# Reshaping a nanobody against a clostridial macro domain-containing protein

The target is a macro domain-containing protein from Clostridium sp., possibly just one domain of it. The site is a mostly helical surface with adjoining loops, offering a mixture of aromatic, polar and charged side chains.

Target sequence: MTEMDLIMDEYLQEHFVNNPERSFKRYVEHRINDLIMSGEFEHPYNIYKRGNIDRRVHSKLKKVGDRYRPTKAIALAYCIALGLTEEEAEDLLYLAGYHFEDACLNDQIVKCCLEQQVYSASVVNTYIYRFSEVYGMKPTLVGSFPREA

Starting nanobody (VHH) sequence: QVKLEESGGGLVQAGGSLRLSCAASERSFDIDQMAWFRQAPGAEREFVAVILTAVDYPYYADSVKGRFTISRDNAKVTVYLQMNNLKREDTAVYFCAVSEQVNPIDDSDLYDYWGQGTQVTVSS

The two are predicted to dock like this:
């Protein structure tokens, strides 16, 4: 084993292997548990419902585990479902490999809804339809839909 | 189980008006979008109009925009489609449909419950 092999192995042990609590799945599961344990929600289904998150998406998250990477539409839906602040939503999006973009209509609508504590994908998607029409853009909804591959 | 019941169809001369109604049987069902689709003989079912119930926002197919108006009653159990300036190409069976979430509005496969349909015939 070369000196560089040892250096690389130690580096990856510290920065890649021993870097817990940095997955999209773990963030989501911790926040769901917090919402249930606080008594705000009785069942996780009600959390998923407010974000338009299909049960099959949650099953995929469990099956794939810590390396699960959602679409941006699903990641945004989780931000809404979990009742995140804008700052917390930035963290969750980052874990999925995304960020809020200033020039993205959907991102601005989601940010505004989170700031106003409007935690409903139905409301968010209604505004996406409304303002996509106002600005002559094709609407792209948040959440998961049947028949998504 | 939600049952949807359409009414108000019939025969009308071109340029005339009709008002369709659709009543939902269950008030406890969370409805996020209520829509009208139509199907002419030999054609695929096509989107006509939807109301997104979170803020009662209407959305229309281009072919009917400005002529048709979708609305809900104050009890939020009945959706209406006011059809003005009817044309022969509006002849179809009109179906009411609802969904528990805001899905892509024009994908008929994504609506949870459907009515039996009501015939609209526009004569020249």

Numbering runs sequentially along each chain, without an antibody scheme. All structures and binding effects here are computed predictions rather than measurements.

In the starting model, the binder's CDR2 lies along the target helix running from S122 to E133. CDR3 meets the same helix and reaches target K49, N52 and the loop around F145. Binder D32 in CDR1 hydrogen-bonds to target S122, and framework K65 forms a salt bridge with target E133. Each step modifies the best design so far, called the baseline.

## 1. I105W

Binder I105 in CDR3 rests against target Y129 and makes a backbone hydrogen bond to it. The predicted consequence of I105W is greatly weakened binding. The variant cannot be placed reliably on the target, so its contacts are unknown, but the indole may be too large for the space beside Y129. Isoleucine stays.

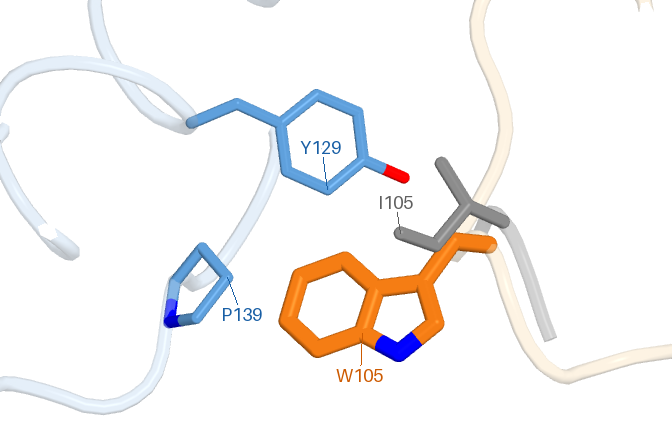
I105W near target Y129 and P139, with the old side chain gray, the new one orange and target residues blue. Each close-up shows one of several predicted models, with close polar atoms joined by dashes; the text goes by what most predictions agree on, which may be fewer bonds.

## 2. Y57P

Binder Y57 in CDR2 lies against target T126 and R130 and hydrogen-bonds to E133. Relative to the baseline, Y57P makes the nanobody a far poorer predicted binder, and no trustworthy complex emerges. Proline removes the ring and hydroxyl while constraining the backbone, and either effect could be responsible. The replacement is dropped.

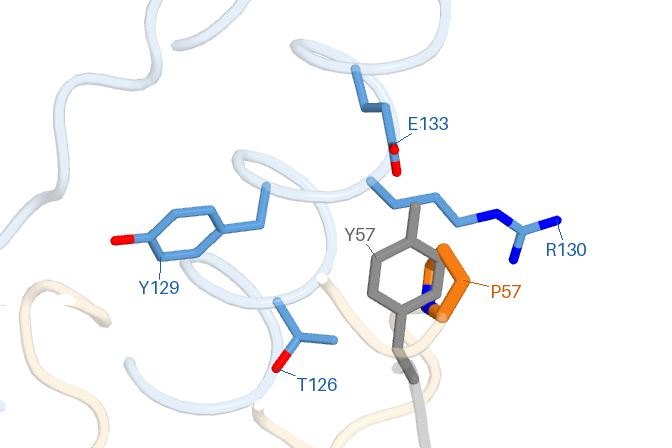
Y57P laid onto the earlier design's pose, beside target T126, Y129, R130 and E133.

## 3. Q101M

Binder Q101 in CDR3 contacts target N52 and hydrogen-bonds to the backbone of S144. Q101M leaves the modelled hold looser than the baseline's. Methionine keeps the N52 contact but loses the hydrogen bond, while binder V55 gains contact with target T126. The missing amide probably matters more than the added packing, and glutamine is retained.

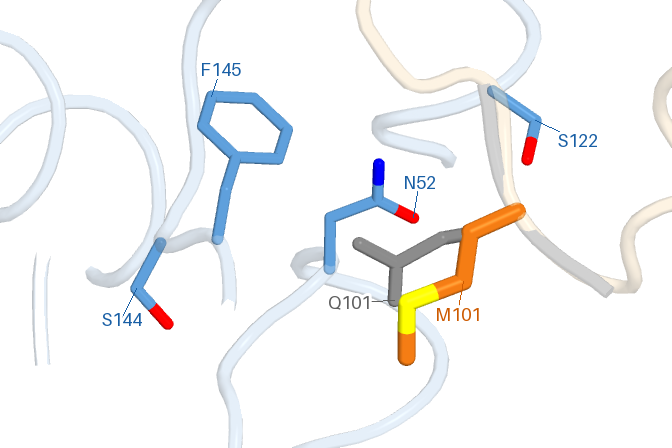
Q101M with target N52, S122, S144 and F145.

## 4. L110Q

Binder L110 in CDR3 sits against target P146. Replacing it with glutamine strengthens predicted binding, and L110Q enters the baseline.

Q110 only grazes target F145, P146 and R147, so its own contacts hardly explain the gain. Elsewhere, binder V102 acquires a backbone hydrogen bond to target S122, which suggests that the loop settles differently.

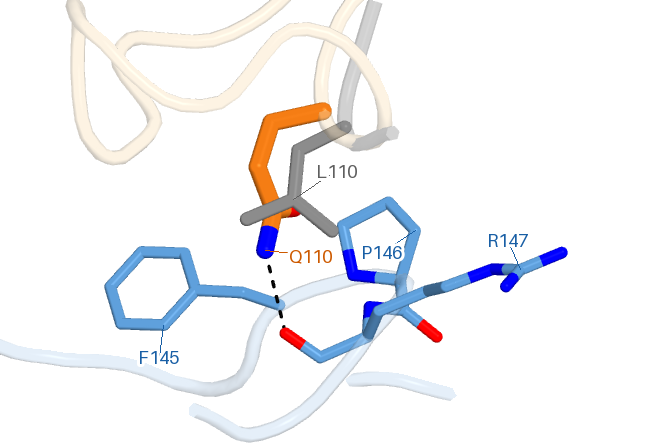
L110Q beside target F145, P146 and R147.

## 5. Y57P

Proline now replaces binder Y57 in the Q110 background, where the tyrosine contacts target R130 and hydrogen-bonds to E133. The result is a much poorer predicted binder than the baseline, again without a reliable placement. The repeat suggests that the change in CDR3 does not relieve the need for this side chain or its backbone shape. Y57 stays.

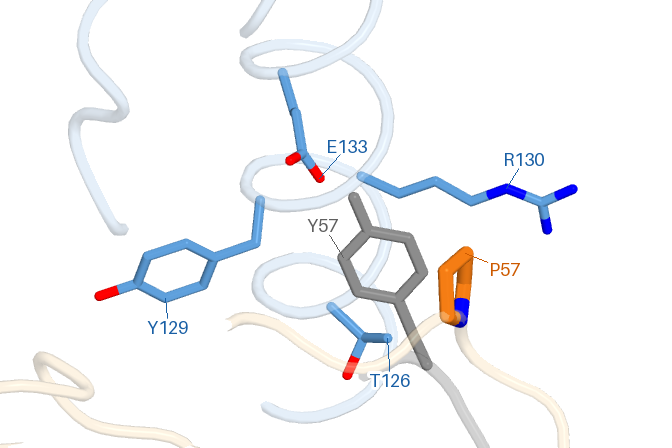
Y57P superimposed on the earlier design's pose, with target T126, Y129, R130 and E133.

## 6. Y57W and Q110L

Binder Y57, which engages target R130 and E133, becomes tryptophan, while Q110, skimming the target loop around P146, returns to leucine. Together they loosen the predicted hold, and neither is kept.

W57 lies against target T126 and R130 but lacks the E133 hydrogen bond. L110 just brushes target P146, and binder V102 loses its backbone bond to target S122. That bond arrived with Q110, so either replacement could contribute to the loss.

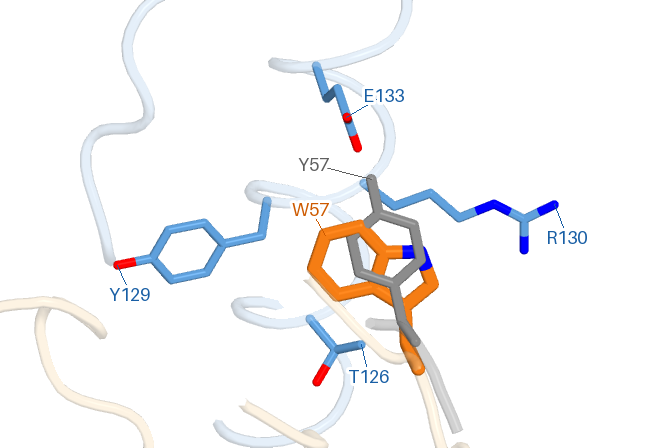
Y57W among target T126, Y129, R130 and E133.

## 7. L52V

Binder L52 in CDR2 nestles against target T126 and Y129. The computed consequence of L52V is much weaker binding, with no dependable model of the complex. Valine is also hydrophobic, but it is shorter and branches closer to the backbone, so it may fail to reach the helix. Leucine remains.

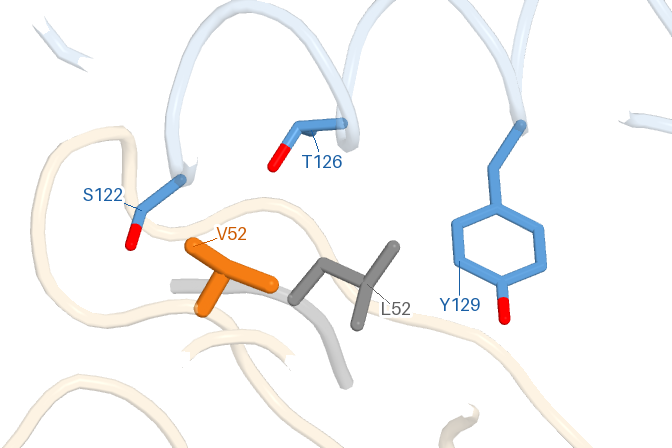
L52V facing target S122, T126 and Y129.

## 8. E100Y and Q101F

In CDR3, binder E100 makes only marginal contact with target K49, while Q101 meets target N52 and bonds to the S144 backbone. E100Y with Q101F makes a poorer predicted binder than the baseline, and the pair is set aside.

Y100 forms a backbone hydrogen bond to K49, and F101 keeps the N52 contact without the S144 bond. Binder D32 trades its packing against target S122 for a salt bridge with K49, and binder V102 loses its bond to S122. Losing the glutamine amide is a plausible cause, as in step 3, though the two effects cannot be separated.

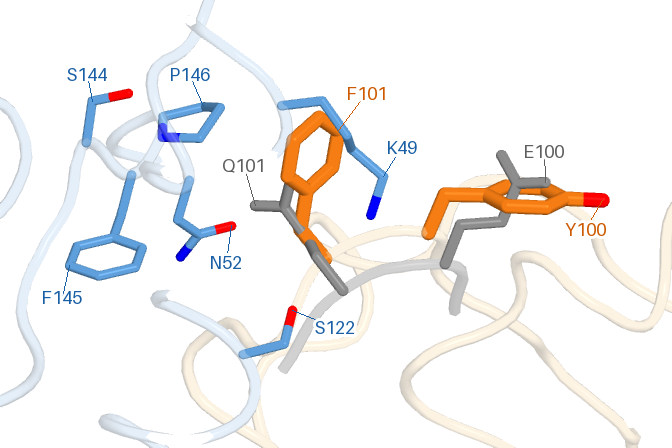
E100Y and Q101F with target K49, N52, S122 and the loop around S144.

## 9. N103G

Binder N103 in CDR3 leans on target F145. N103G leaves the predicted hold about as it was. Glycine gives up that contact and makes a backbone hydrogen bond to target Y129, so the loss and gain may roughly cancel. The baseline keeps asparagine.

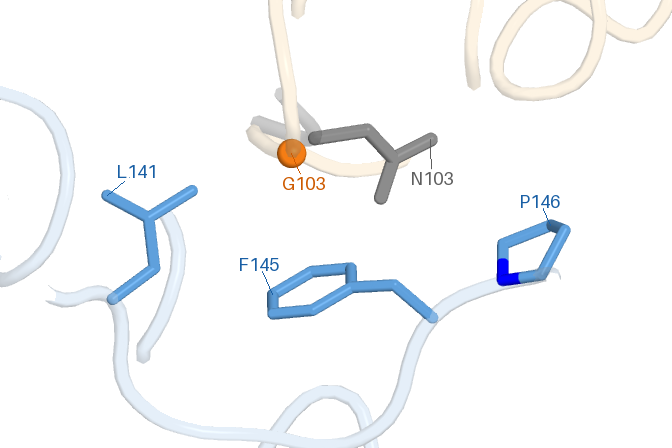
N103G near target L141, F145 and P146.

## 10. V55I

Binder V55 in CDR2 only just reaches target T126 and Y127. V55I results in stronger predicted binding and is carried forward. Isoleucine makes fuller contact with both residues, probably because its extra carbon closes a small gap while preserving valine's branching near the backbone.

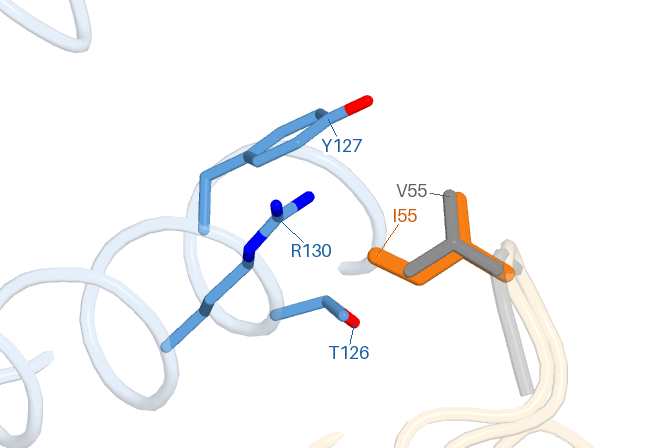
V55I beside target T126, Y127 and R130.

## 11. A54I and E100D

Binder A54 in CDR2 touches target V123, while binder E100 now has no steady partner. A54I with E100D makes a better predicted binder than the baseline, and both are adopted.

I54 covers target S122 as well as V123, and D100 forms a salt bridge with target K49. Binder Q101 exchanges its bond to the target S144 backbone for bonds to S122 and the K49 backbone, and binder N103 gains one to target N52. Added packing, a better-placed carboxylate and the rearranged hydrogen bonds could all help, and neither replacement can be credited alone.

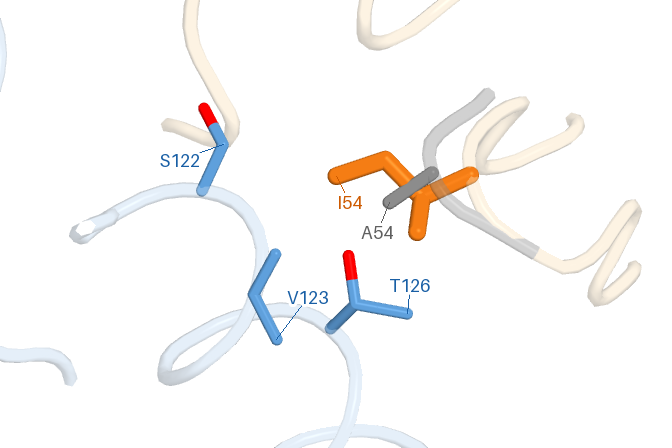
A54I with target S122, V123 and T126.

## 12. I54Q and V102N

Binder I54 contacts target S122 and V123. Binder V102 fits against target S122, N125 and Y129, with backbone hydrogen bonds to the first two. I54Q and V102N together leave the predicted hold far looser, and the binder's position becomes uncertain. Putting amides into these close contacts may cost more in lost hydration than it returns, though either position could be responsible. Both replacements are discarded.

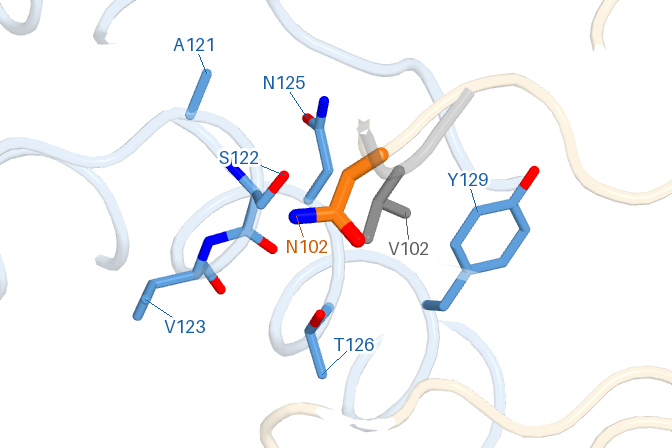
V102N laid onto the earlier design's pose, near target S122, N125, T126 and Y129.

## 13. I55E

Binder I55 rests on target T126 and Y127. The consequence of I55E is weakened predicted binding. Glutamate hydrogen-bonds to Y127 and lies against target R130 in a salt bridge, but gives up the isoleucine's packing. Those polar contacts apparently do not repay that loss and the cost of partly desolvating a charge. I55 stays.

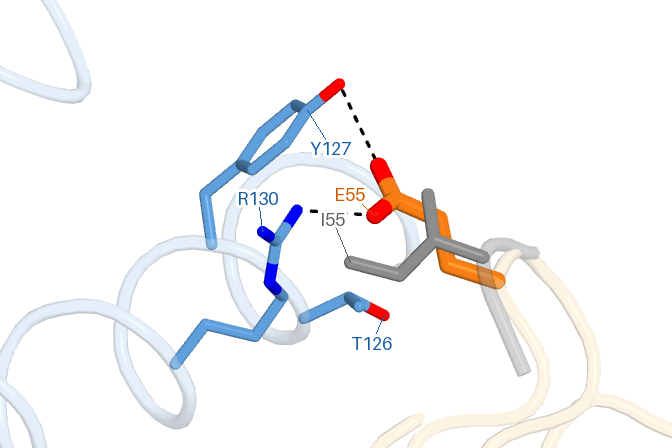
I55E with target T126, Y127 and R130.

## 14. I55V

Binder I55, still against target T126 and Y127, returns to valine. Relative to the baseline, this gives a poorer predicted binder, so isoleucine is retained. Valine again scarcely reaches either residue. This mirrors step 10 and supports the idea that the extra carbon matters, even with I54 next to it in the binder.

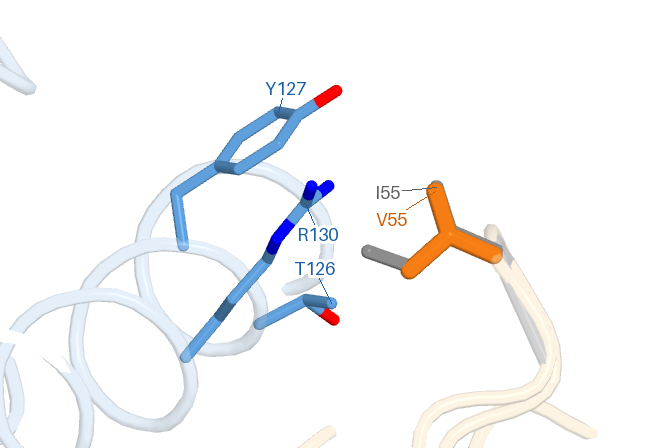
I55V next to target T126, Y127 and R130.

## 15. I54H

Binder I54 lies over target S122 and V123. I54H leaves the modelled hold essentially unchanged. Histidine keeps V123 and contacts target Y127 in place of S122, which suggests that this position can cover the helix in more than one way. The baseline keeps isoleucine.

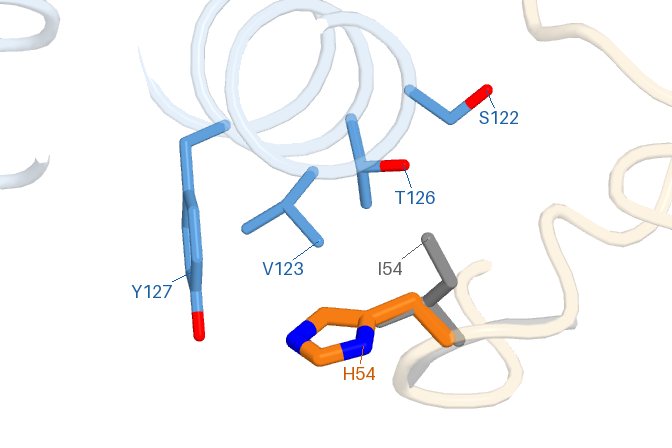
I54H among target S122, V123, T126 and Y127.

## 16. D107E

Binder D107 in CDR3 has no persistent contact with the target. D107E preserves predicted binding at about the baseline level. Glutamate finds no steady partner either, so lengthening the side chain at the same charge probably changes little. Aspartate remains.

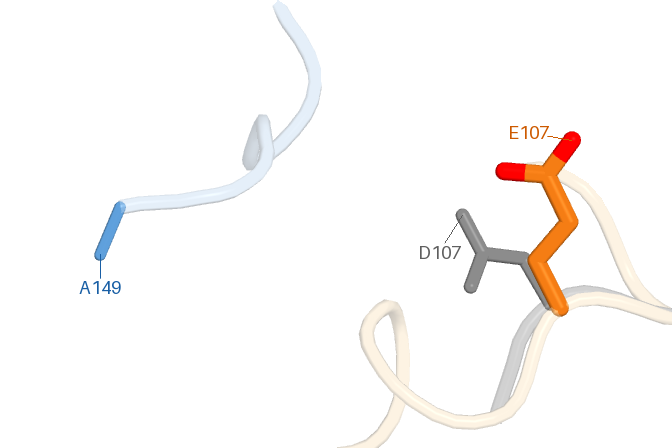
D107E shown with target A149.

## 17. I55Y and Q101S

Binder I55 sits against target T126 and Y127, while binder Q101 contacts target N52 and bonds to S122 and the K49 backbone. I55Y with Q101S makes a far poorer predicted binder, and neither is carried forward.

Y55 touches and hydrogen-bonds to Y127 but loses T126, and S101 bonds to K49 and N52 but not S122. Binder Y57 gains contact with target T126 and a hydrogen bond to R130 while losing its bond to E133. Binder D100 adds a backbone bond to target K49. A bulky ring in one loop and a shortened side chain in the other may shift the fit in a way that new hydrogen bonds cannot offset.

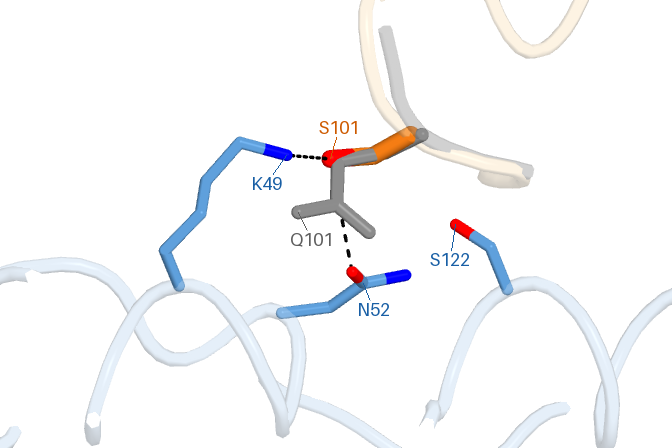
Q101S with target K49, N52 and S122.

## 18. V102N and N103F

Binder V102 is seated against target S122, N125 and Y129, and binder N103 touches target F145 and bonds to N52. V102N with N103F leaves the predicted hold much looser, so the baseline stands.

N102 contacts and hydrogen-bonds to S122 and makes a backbone bond to N52, but loses N125 and Y129. F103 keeps only F145. Binder D32 also loses its packing against target S122, and binder Q101 lets go of target K49 and N52. V102N is shared with step 12, which makes it a suspect, but it is never tested alone.

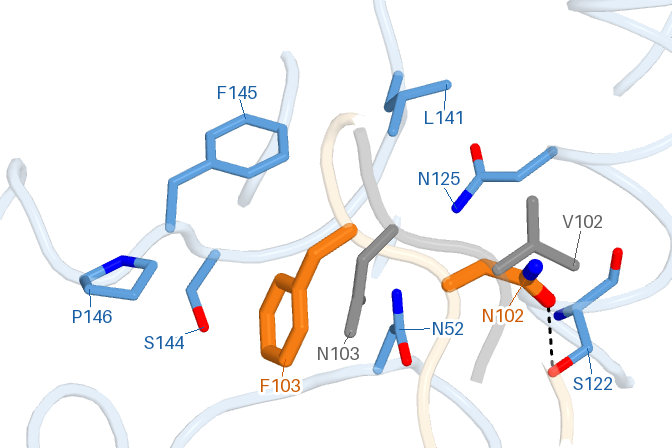
V102N and N103F near target N52, S122, N125, L141 and F145.

## The resulting design

The best design is the one reached in step 11, carrying A54I, V55I, E100D and L110Q. It is predicted to bind far better than the starting nanobody, and its interface is modelled with confidence.

Final sequence: QVKLEESGGGLVQAGGSLRLSCAASERSFDIDQMAWFRQAPGAEREFVAVILTIIDYPYYADSVKGRFTISRDNAKVTVYLQMNNLKREDTAVYFCAVSDQVNPIDDSDQYDYWGQGTQVTVSS

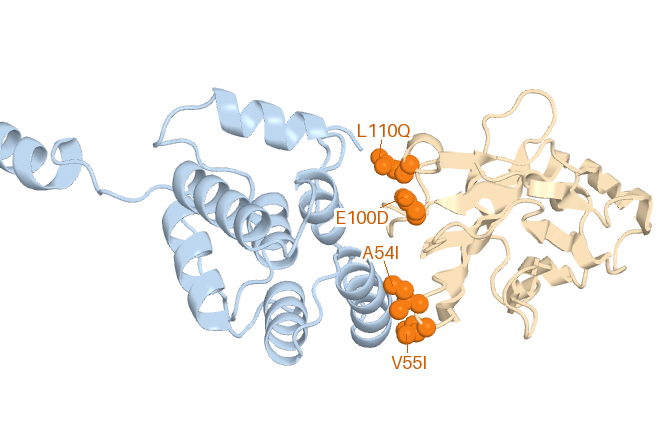
The final complex, with the target pale blue, the binder pale orange and the side chains that differ from the start as orange spheres.

## What this target wants from a binder

The predictions favor closely fitted hydrophobic side chains along the target helix from S122 to Y129. In the binder, that means leucine at 52 and isoleucine at 55 and 105, and probably valine at 102, although the evidence there comes from paired replacements. Position 54 accepts isoleucine or histidine. Binder Y59 against target Y129, and P104 against target L141 and F145, extend this surface but are untested.

Around that packing, the models favor specific polar partners. Binder Y57 and K65 engage target E133, while D100, Q101 and D32 form a network with target K49, N52 and S122. Glutamine is preferred to leucine at binder position 110, apparently indirectly, and positions 103 and 107 tolerate glycine and glutamate respectively.

In the binder, the predictions argue against proline at 57, tryptophan at 105, valine at 52, valine or glutamate at 55, and giving up the amide at 101. They also caution against trading snug packing for polar contacts, since a variant can gain hydrogen bonds or a salt bridge and still have weaker predicted binding.